Mutational analysis of an antibody Fv designed against a Zavarzinia aquatilis monooxygenase

The target was the antibiotic biosynthesis monooxygenase of Zavarzinia aquatilis, possibly a single domain of it. The site spanned helices, strands and a connecting loop.

Target sequence: MLGLIATMRIQDGKTAEFERVFLDLAAKVRANEPGNLTYQLTRSRAEPNTYKVLEIYSDEAAFKAHGASDHFKAAGPALGSVLAGRPDLEILDGIVGA

Starting Fv: VH: QVQLVQSGAEVKKPGASVKVSCKASGYTSTRNYIHWVRQAPGQGLEWMGEILRLVDFTNYNEKFKSRVTMTRDTSTSTVYMELSSLRSEDTAVYYCARDTPYWAFDLWGQGTTVTVSS VL: DIQMTQSPSSLSASVGDRVTITCRASQGVSIFVAWYQQKPGKAPKLLIYSASKLQTGVPSRFSGSGSGTDFTFTISSLQPEDIATYYCQQHFGMTATFGQGTKLEIK

In silico complex, binder last:
């Protein structure tokens, strides 16, 4: 079980557009990626324009499939237009039963 | 302080393979993307691909996809780039580089010269 | 792939001159253009990121501007130590692409 926290920083004034684009992607992830167990967008209470995506995958192969998916690749241009930088990834081991 | 230290120069014959290492030290960053960029003598910079250090993810430039393999050893904080079926036009300096949160390369290895000659 | 067309390919200028280098992306890359300086035998050095942001430790005579497809890099007053080759780079989405480079020399 693999966990990720992706920190996404958004350009000033573009958070509404980001949320629309990201929620469309998230719906496709839930519909098409059986190995993705959690794909939750959250917004920082402390840092402006900052979101964390909380992700759980059944294994590394499921994470690789997510990155290679047509729906993830197709979201790239729209996400790139609103991001202030590349998402930071924190890589975590899932503890089974917790 | 984070540094990227690459393996030494290589001389190869056409048809051989080369494997270049890039060791990250100073080990403090959530930034896990390492990129490979090459530069032939007198030529510009050419992006070859990227690898995540901590999970199995690679993304290759289509030009090199059939011949390049990037791997990692997380226990030593080292990534590798292997280029197979070498040709004389693969003679170049090969750099590893770290991505920033702003999609730029702010830290580069010293470069590894690979010479392919008959 | 997104191509970066950099111009000019070479440039001679005098100390104190204003130097301008341009890059055009084959499609929109938002603000995700960086500019690098490379001296012979050395790795590239990041000068500008996010089209216009100055990297820490880089002199203020260097600047950048642009978004979308058209980007400009400027040295406001050329110094002797600025002799180098300069590269633009896009990293929008899944690939990175460099311009062909601009070799800068002193007259």
């Amino acid at each position: 079980m693999l966990g990720l926290i992706a920190t996404m920083r958004i350009q000033d004034g573009k958070t509404a557009e980001f949320e629309r684009v990201f929620l469309d992607l998230a719906a496709k992830v839930r519909a098409n990626e059986p190995g993705n167990l959690t794909y939750q967008l959250t917004r920082s209470r402390a840092e402006p324009n900052t979101y964390k995506v909380l992700e759980i995958y059944s294994d590394e192969a499921a994470f690789k499939a997510h990155g290679a998916s047509d729906h993830f690749k197709a979201a790239g241009p729209a996400l790139g237009s609103v991001l202030a930088g590349r998402p930071d990834l924190e890589i975590l081991d899932g503890i089974v039963g917790a | 302080q984070v540094q990227l230290v690459q393996s030494g120069a290589e001389v190869k014959k056409p048809g051989a393979s080369v494997k270049v290492s890039c060791k990250a030290s100073g080990y403090t960053s959530t930034r896990n993307y390492i990129h490979w960029v090459r530069q032939a003598p007198g030529q510009g910079l050419e992006w070859m691909g990227e690898i995540l250090r901590l999970v199995d993810f690679t993304n290759y430039n289509e030009k090199f996809k059939s011949r390049v393999t990037m791997t990692r050893d997380t226990s030593t904080s080292t990534v590798y780039m292997e280029l197979s079926s070498l040709r004389s036009e693969d003679t170049a300096v090969y750099y590893c580089a770290r991505d920033t949160p702003y999609w730029a390369f702010d830290l580069w290895g010293q470069g590894t010269t690979v010479t392919v000659s008959s | 792939d997104i191509q970066m067309t950099q111009s000019p390919s070479s440039l001679s200028a005098s100390v104190g001159d204003r130097v301008t280098i341009t890059c055009r992306a084959s499609q929109g890359v938002s603000i995700f253009v960086a500019w690098y300086q490379q001296k012979p035998g050395k790795a590239p050095k990041l000068l500008i990121y996010s089209a216009s942001k100055l990297q820490t430790g880089v002199p203020s005579r260097f600047s950048g501007s642009g978004s979308g497809t058209d980007f400009t890099f400027t040295i406001s007053s050329l110094q002797p130590e600025d002799i180098a080759t300069y590269y633009c780079q896009q990293h929008f989405g899944m690939t990175a692409t460099f311009g062909q480079g601009t070799k800068l020399e002193i007259k």

Residues labelled HC or LC belong to the binder's heavy or light chain, each numbered sequentially; all others belong to the target. Every structure and effect on binding reported here came from computation, not from experiment.

In the starting model, target Arg86 formed salt bridges with HC Glu50 and HC Asp99 and was flanked by HC Tyr33 and HC Trp103. CDR-H2 covered Leu2, Phe63, Leu89 and Ile91 and met the charged Glu60 and Lys64, while the light chain rested on Gly80, Leu83 and Ala84. This design served as the first lead.

Round 1. Mutation of HC aspartate 99 to glutamate was predicted to be about equivalent to the current lead, which was kept. The CDR-H3 aspartate had paired with Arg86. Glutamate preserved the charge on a longer side chain, but the variant could not be positioned reliably, so survival of the salt bridge was uncertain.

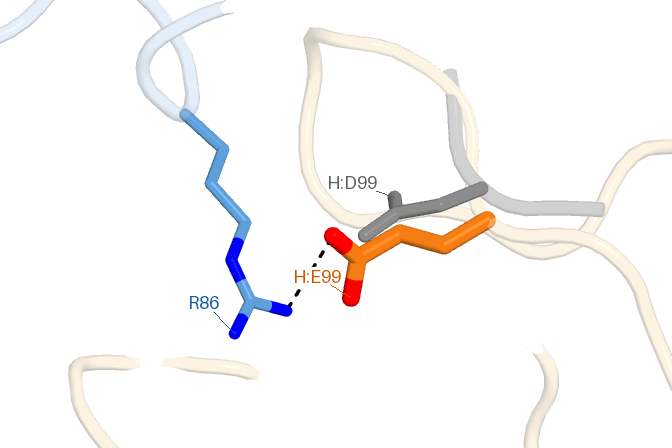
HC aspartate 99 to glutamate beside Arg86, with the old side chain in gray, the new one in orange and target residues in blue. Dashes in these pictures mark polar contacts in a single prediction; the text counts only contacts that most of the models share.

Round 2. HC asparagine 32 to tyrosine, in CDR-H1, was expected to weaken the complex and was discarded. Asparagine had hydrogen-bonded to the backbone of Leu89. A rigid aromatic ring may have fitted poorly there, although no dependable model of the variant was available to show this.

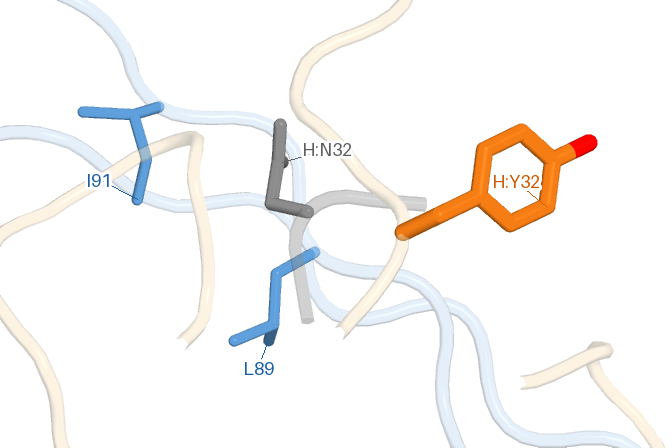
HC asparagine 32 to tyrosine, shown with Leu89 and Ile91.

Round 3. Against the current lead, the HC aspartate 99 to leucine variant was probably the weaker binder by prediction, and it was dropped. Its placement was uncertain. Leucine resembles aspartate in shape but cannot form a salt bridge with Arg86, which suggested that the charge mattered.

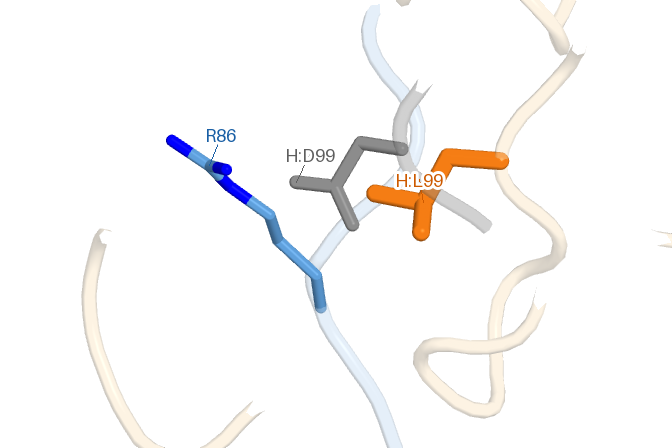
HC aspartate 99 to leucine next to Arg86.

Round 4. Carrying HC proline 101 to tyrosine, the binder was essentially unchanged in modelled binding, and proline was retained. Both residues made a main-chain hydrogen bond from CDR-H3 to Arg86. Tyrosine added packing against Arg9 and Asp88, but HC Tyr33 lost contact with Leu89, perhaps offsetting the gain.

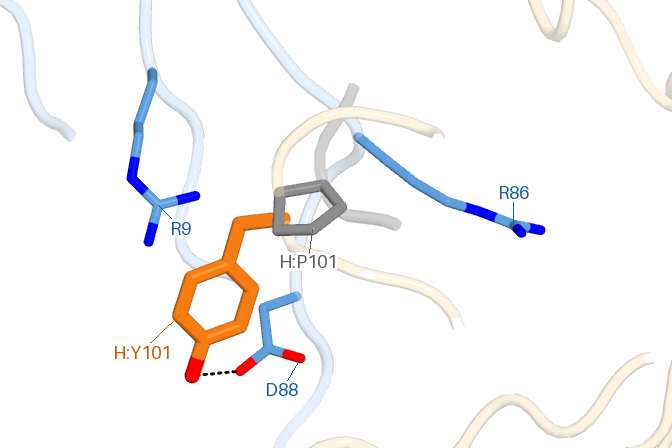
HC proline 101 to tyrosine among Arg9, Arg86 and Asp88.

Round 5. Relative to the current lead, HC tyrosine 33 to valine made a poorer predicted binder and was rejected. The CDR-H1 ring had lain against Arg86 and Leu89. The variant's geometry was unresolved, but a short, branched valine would be unlikely to cover the same surface.

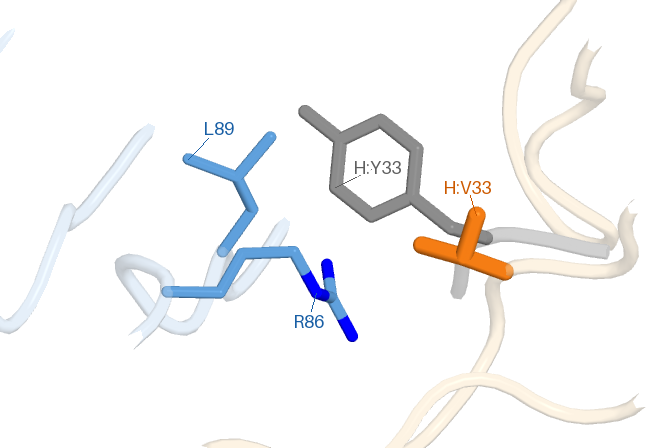
HC tyrosine 33 to valine, with Arg86 and Leu89.

Round 6. LC phenylalanine 32 to leucine appeared to lower computed affinity and was not kept. In CDR-L1, phenylalanine had packed against Gly80, Leu83 and Ala84, where a helix gives way to the loop. No trustworthy arrangement emerged for leucine; hydrophobicity alone was apparently insufficient here.

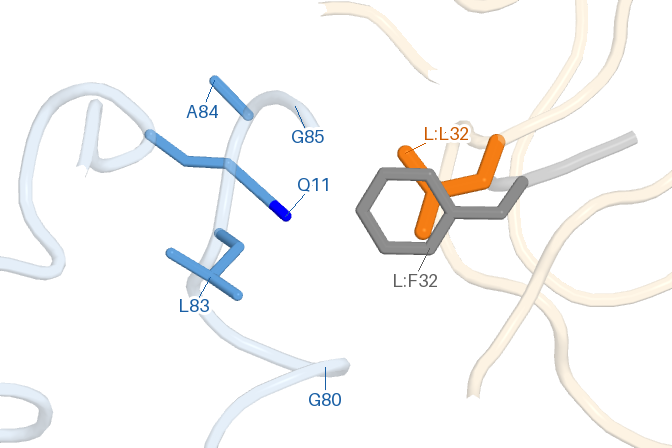
LC phenylalanine 32 to leucine near Gly80, Leu83 and Ala84.

Round 7. HC aspartate 99 to tyrosine was predicted to be worse than the current lead and was set aside. Its binding mode was also uncertain. Both uncharged replacements had thus fared poorly while glutamate was tolerated, consistent with Arg86 needing an acidic partner at this position.

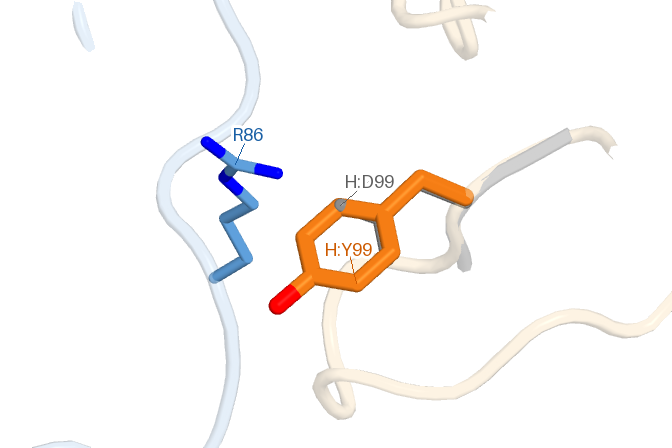
HC aspartate 99 to tyrosine beside Arg86, with the variant superimposed on the earlier design's pose.

Round 8. LC phenylalanine 32 to tyrosine was expected to loosen the complex, so the lead stood. The added hydroxyl lengthened a ring that already lay against Gly80, Leu83 and Ala84. Crowding was a possible cause, but the variant was not modelled with enough certainty to tell.

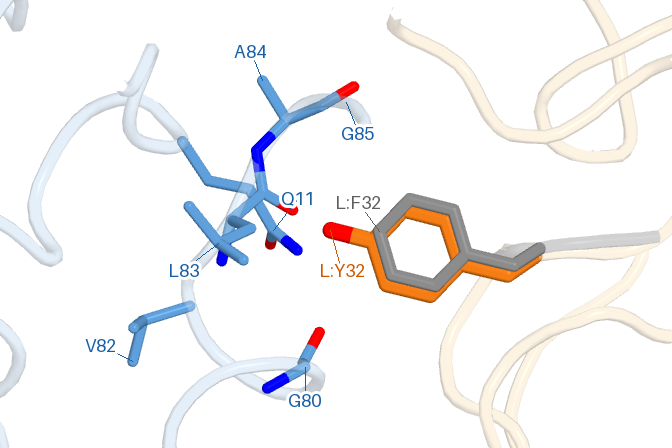
LC phenylalanine 32 to tyrosine near Gly80, Leu83 and Ala84, with the variant overlaid on the earlier design's pose.

Round 9. The LC serine 50 to phenylalanine variant was computed to be the weaker binder and was abandoned. This CDR-L2 serine had only grazed Ala84. No credible placement was found for the variant, and there may simply have been too little room for a ring.

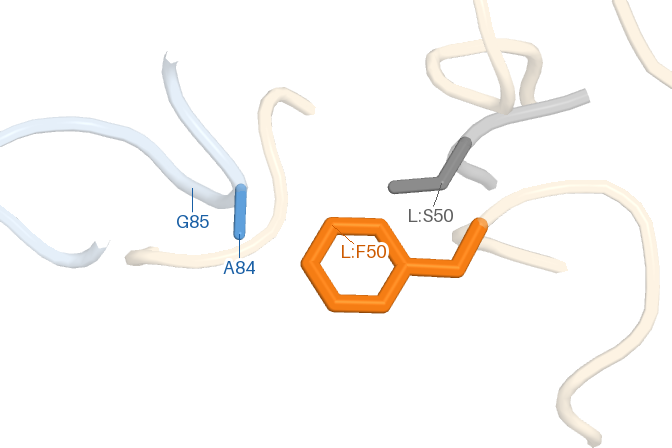
LC serine 50 to phenylalanine, with Ala84 and Gly85.

Round 10. With LC phenylalanine 32 to histidine, the binder was greatly improved in predicted binding and became the current lead. Where phenylalanine had offered only packing, histidine hydrogen-bonded to the backbones of Gly80 and Leu83. Helix ends often expose unpaired backbone groups, and a compact polar ring probably reached them in a way that nonpolar leucine and the longer tyrosine could not.

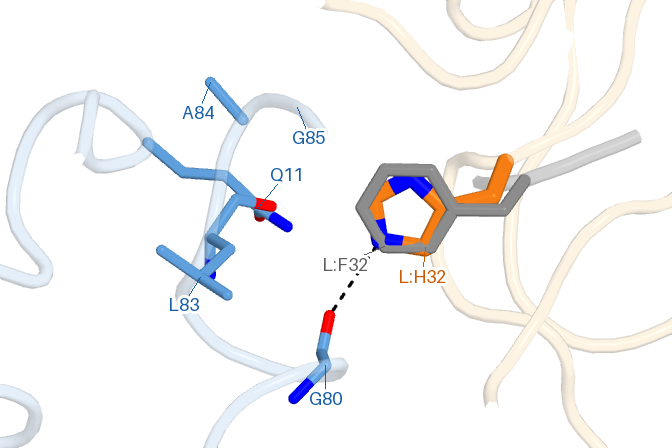
LC phenylalanine 32 to histidine near Gly80, Leu83 and Ala84.

Round 11. Relative to the new lead, HC tryptophan 103 to tyrosine gave a roughly equivalent binder in the model and was not adopted. The smaller CDR-H3 ring kept the contacts with Gly85 and Arg86 but no longer reached Leu83. Either aromatic residue seemed adequate for covering the loop.

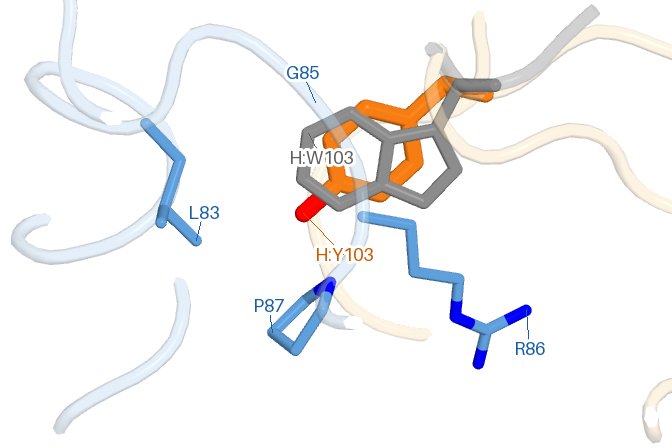
HC tryptophan 103 to tyrosine against Leu83, Gly85 and Arg86.

Round 12. HC tyrosine 33 to glutamine appeared to leave predicted affinity lower and was rejected. Glutamine still lay against Arg86, and LC His91 gained a hydrogen bond to that residue, so the contacts did not account for the decline. Together with the valine result, it suggested that Arg86 preferred a broad aromatic face.

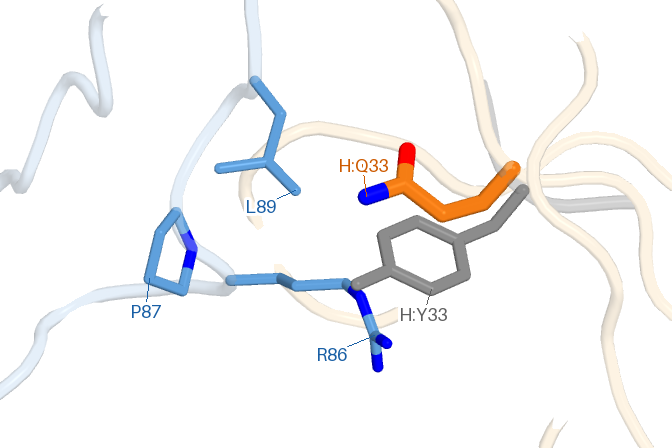
HC tyrosine 33 to glutamine, with Arg86, Pro87 and Leu89.

Round 13. HC tyrosine 102 to phenylalanine was predicted to be on a par with the current lead, which was retained. Both CDR-H3 rings made only glancing contact with Ala84, Gly85 and Arg86, so the hydroxyl presumably contributed little.

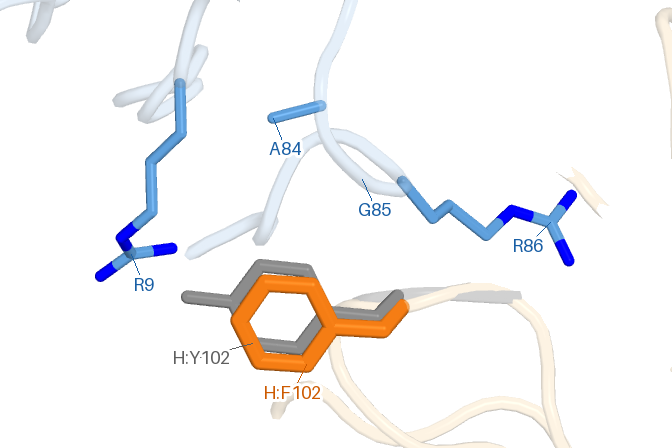
HC tyrosine 102 to phenylalanine near Ala84, Gly85 and Arg86.

Round 14. LC glycine 93 to methionine was expected to strengthen the complex and was carried forward. Glycine in CDR-L3 had made no persistent contact, whereas methionine lay along Gly76, Leu79, Gly80 and Leu83. The two target glycines leave this helix face open, and a flexible hydrophobic side chain plausibly filled the space beside the leucines.

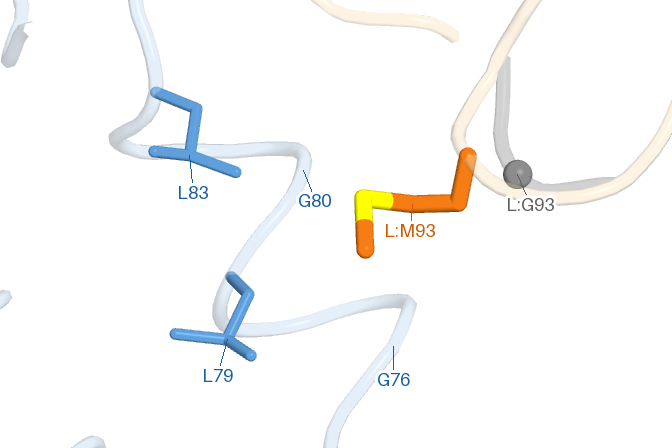
LC glycine 93 to methionine along Gly76, Leu79, Gly80 and Leu83.

Round 15. The HC asparagine 32 to arginine variant was modelled as about as good a binder as the current lead and was not taken up. In this background neither residue engaged the target consistently. HC Arg31 gained a hydrogen bond to the Leu89 backbone, HC Leu54 met Leu89 and HC Tyr102 met Ala84. Conversely, HC Asp56 lost its salt bridge to Lys64 and LC Met93 left Leu79. These shifts may have cancelled out, and size alone seemed not to explain the earlier tyrosine result.

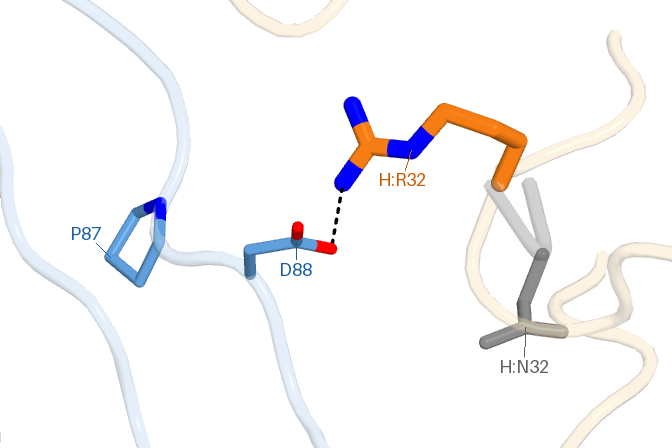
HC asparagine 32 to arginine near Pro87 and Asp88, with the old binder superimposed on the new pose.

Round 16. Carrying LC methionine 94 to phenylalanine, the binder was improved in computed binding and became the current lead. Methionine had found no stable contact, but phenylalanine packed against Phe72, Lys73 and Gly76. The rigid ring probably suited the target's aromatic ring and the aliphatic part of the lysine, extending CDR-L3 coverage along the helical surface.

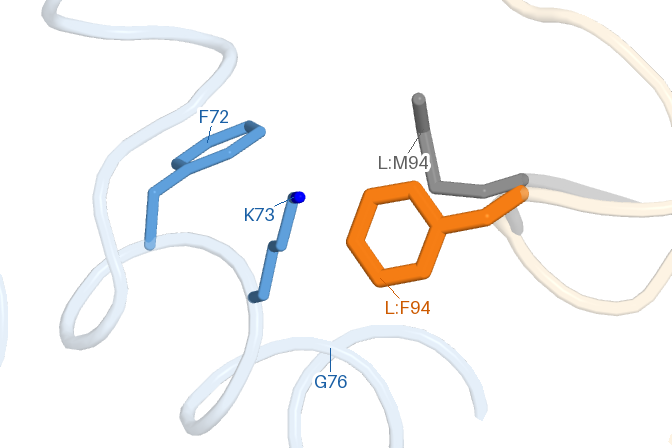
LC methionine 94 to phenylalanine against Phe72, Lys73 and Gly76.

Round 17. Relative to the current lead, LC phenylalanine 92 to serine made a poorer predicted binder and was discarded. The CDR-L3 ring had covered Pro77 and Gly80, whereas serine made no lasting contact. Loss of this nonpolar packing was the likely cause.

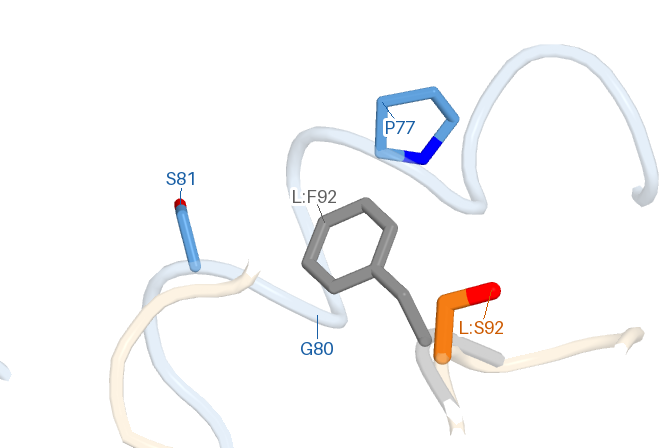
LC phenylalanine 92 to serine, with Pro77, Gly80 and Ser81.

Round 18. LC serine 30 to leucine appeared to leave modelled affinity far lower and was rejected. The CDR-L1 serine had hydrogen-bonded to Gln11; leucine packed against Ser81 instead. LC Ile31 also left Gln11, LC His32 lost its bond to Gly80, and HC Trp103 left Pro87. New contacts of HC Tyr33 and HC Leu52 with Leu89 did not compensate. The larger, nonpolar side chain probably disturbed the way the whole loop was seated.

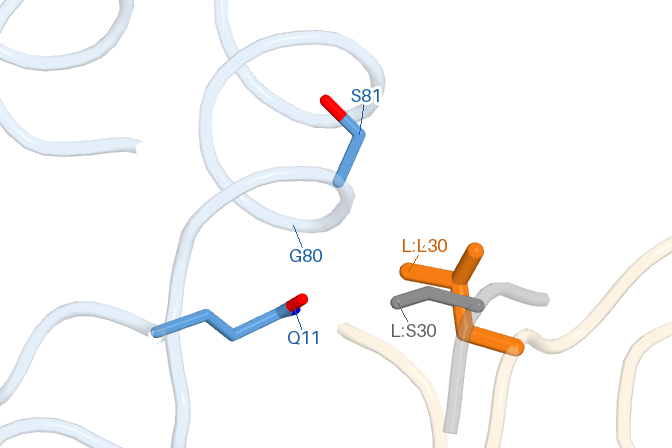
LC serine 30 to leucine near Gln11, Gly80 and Ser81.

The best design overall was that of round 16, which combined LC His32, LC Met93 and LC Phe94 with the original heavy chain. It was predicted to bind far better than the starting Fv, and its interface was modelled with confidence.

Final Fv: VH: QVQLVQSGAEVKKPGASVKVSCKASGYTSTRNYIHWVRQAPGQGLEWMGEILRLVDFTNYNEKFKSRVTMTRDTSTSTVYMELSSLRSEDTAVYYCARDTPYWAFDLWGQGTTVTVSS VL: DIQMTQSPSSLSASVGDRVTITCRASQGVSIHVAWYQQKPGKAPKLLIYSASKLQTGVPSRFSGSGSGTDFTFTISSLQPEDIATYYCQQHFMFTATFGQGTKLEIK

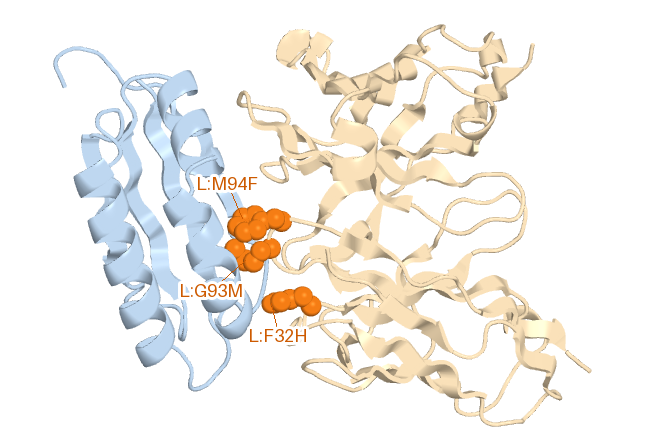
The final complex, with the target in pale blue, the binder in pale orange and side chains that differ from the start as orange spheres.

At target Arg86, the predictions favored an acidic residue at HC 99 and an aromatic ring at HC 33, with tryptophan or tyrosine at HC 103. HC Glu50 supplied a second salt bridge, and CDR-H2 placed HC Leu54 and HC Val55 on the hydrophobic surface of Phe63 and Ile91, with HC Asp56 paired to Lys64; these positions were not varied.

On the light chain, the predictions favored compact polar side chains in CDR-L1: LC Ser30 for Gln11, and LC His32 for the backbones of Gly80 and Leu83. In CDR-L3 they favored large hydrophobic ones, LC Phe92, LC Met93 and LC Phe94, covering the helical surface from Phe72 onward to Leu83. They disfavored removing the charge at HC 99, removing the rings at HC 33 or LC 92, introducing leucine at LC 30, leucine or tyrosine at LC 32, tyrosine at HC 32 and phenylalanine at LC 50.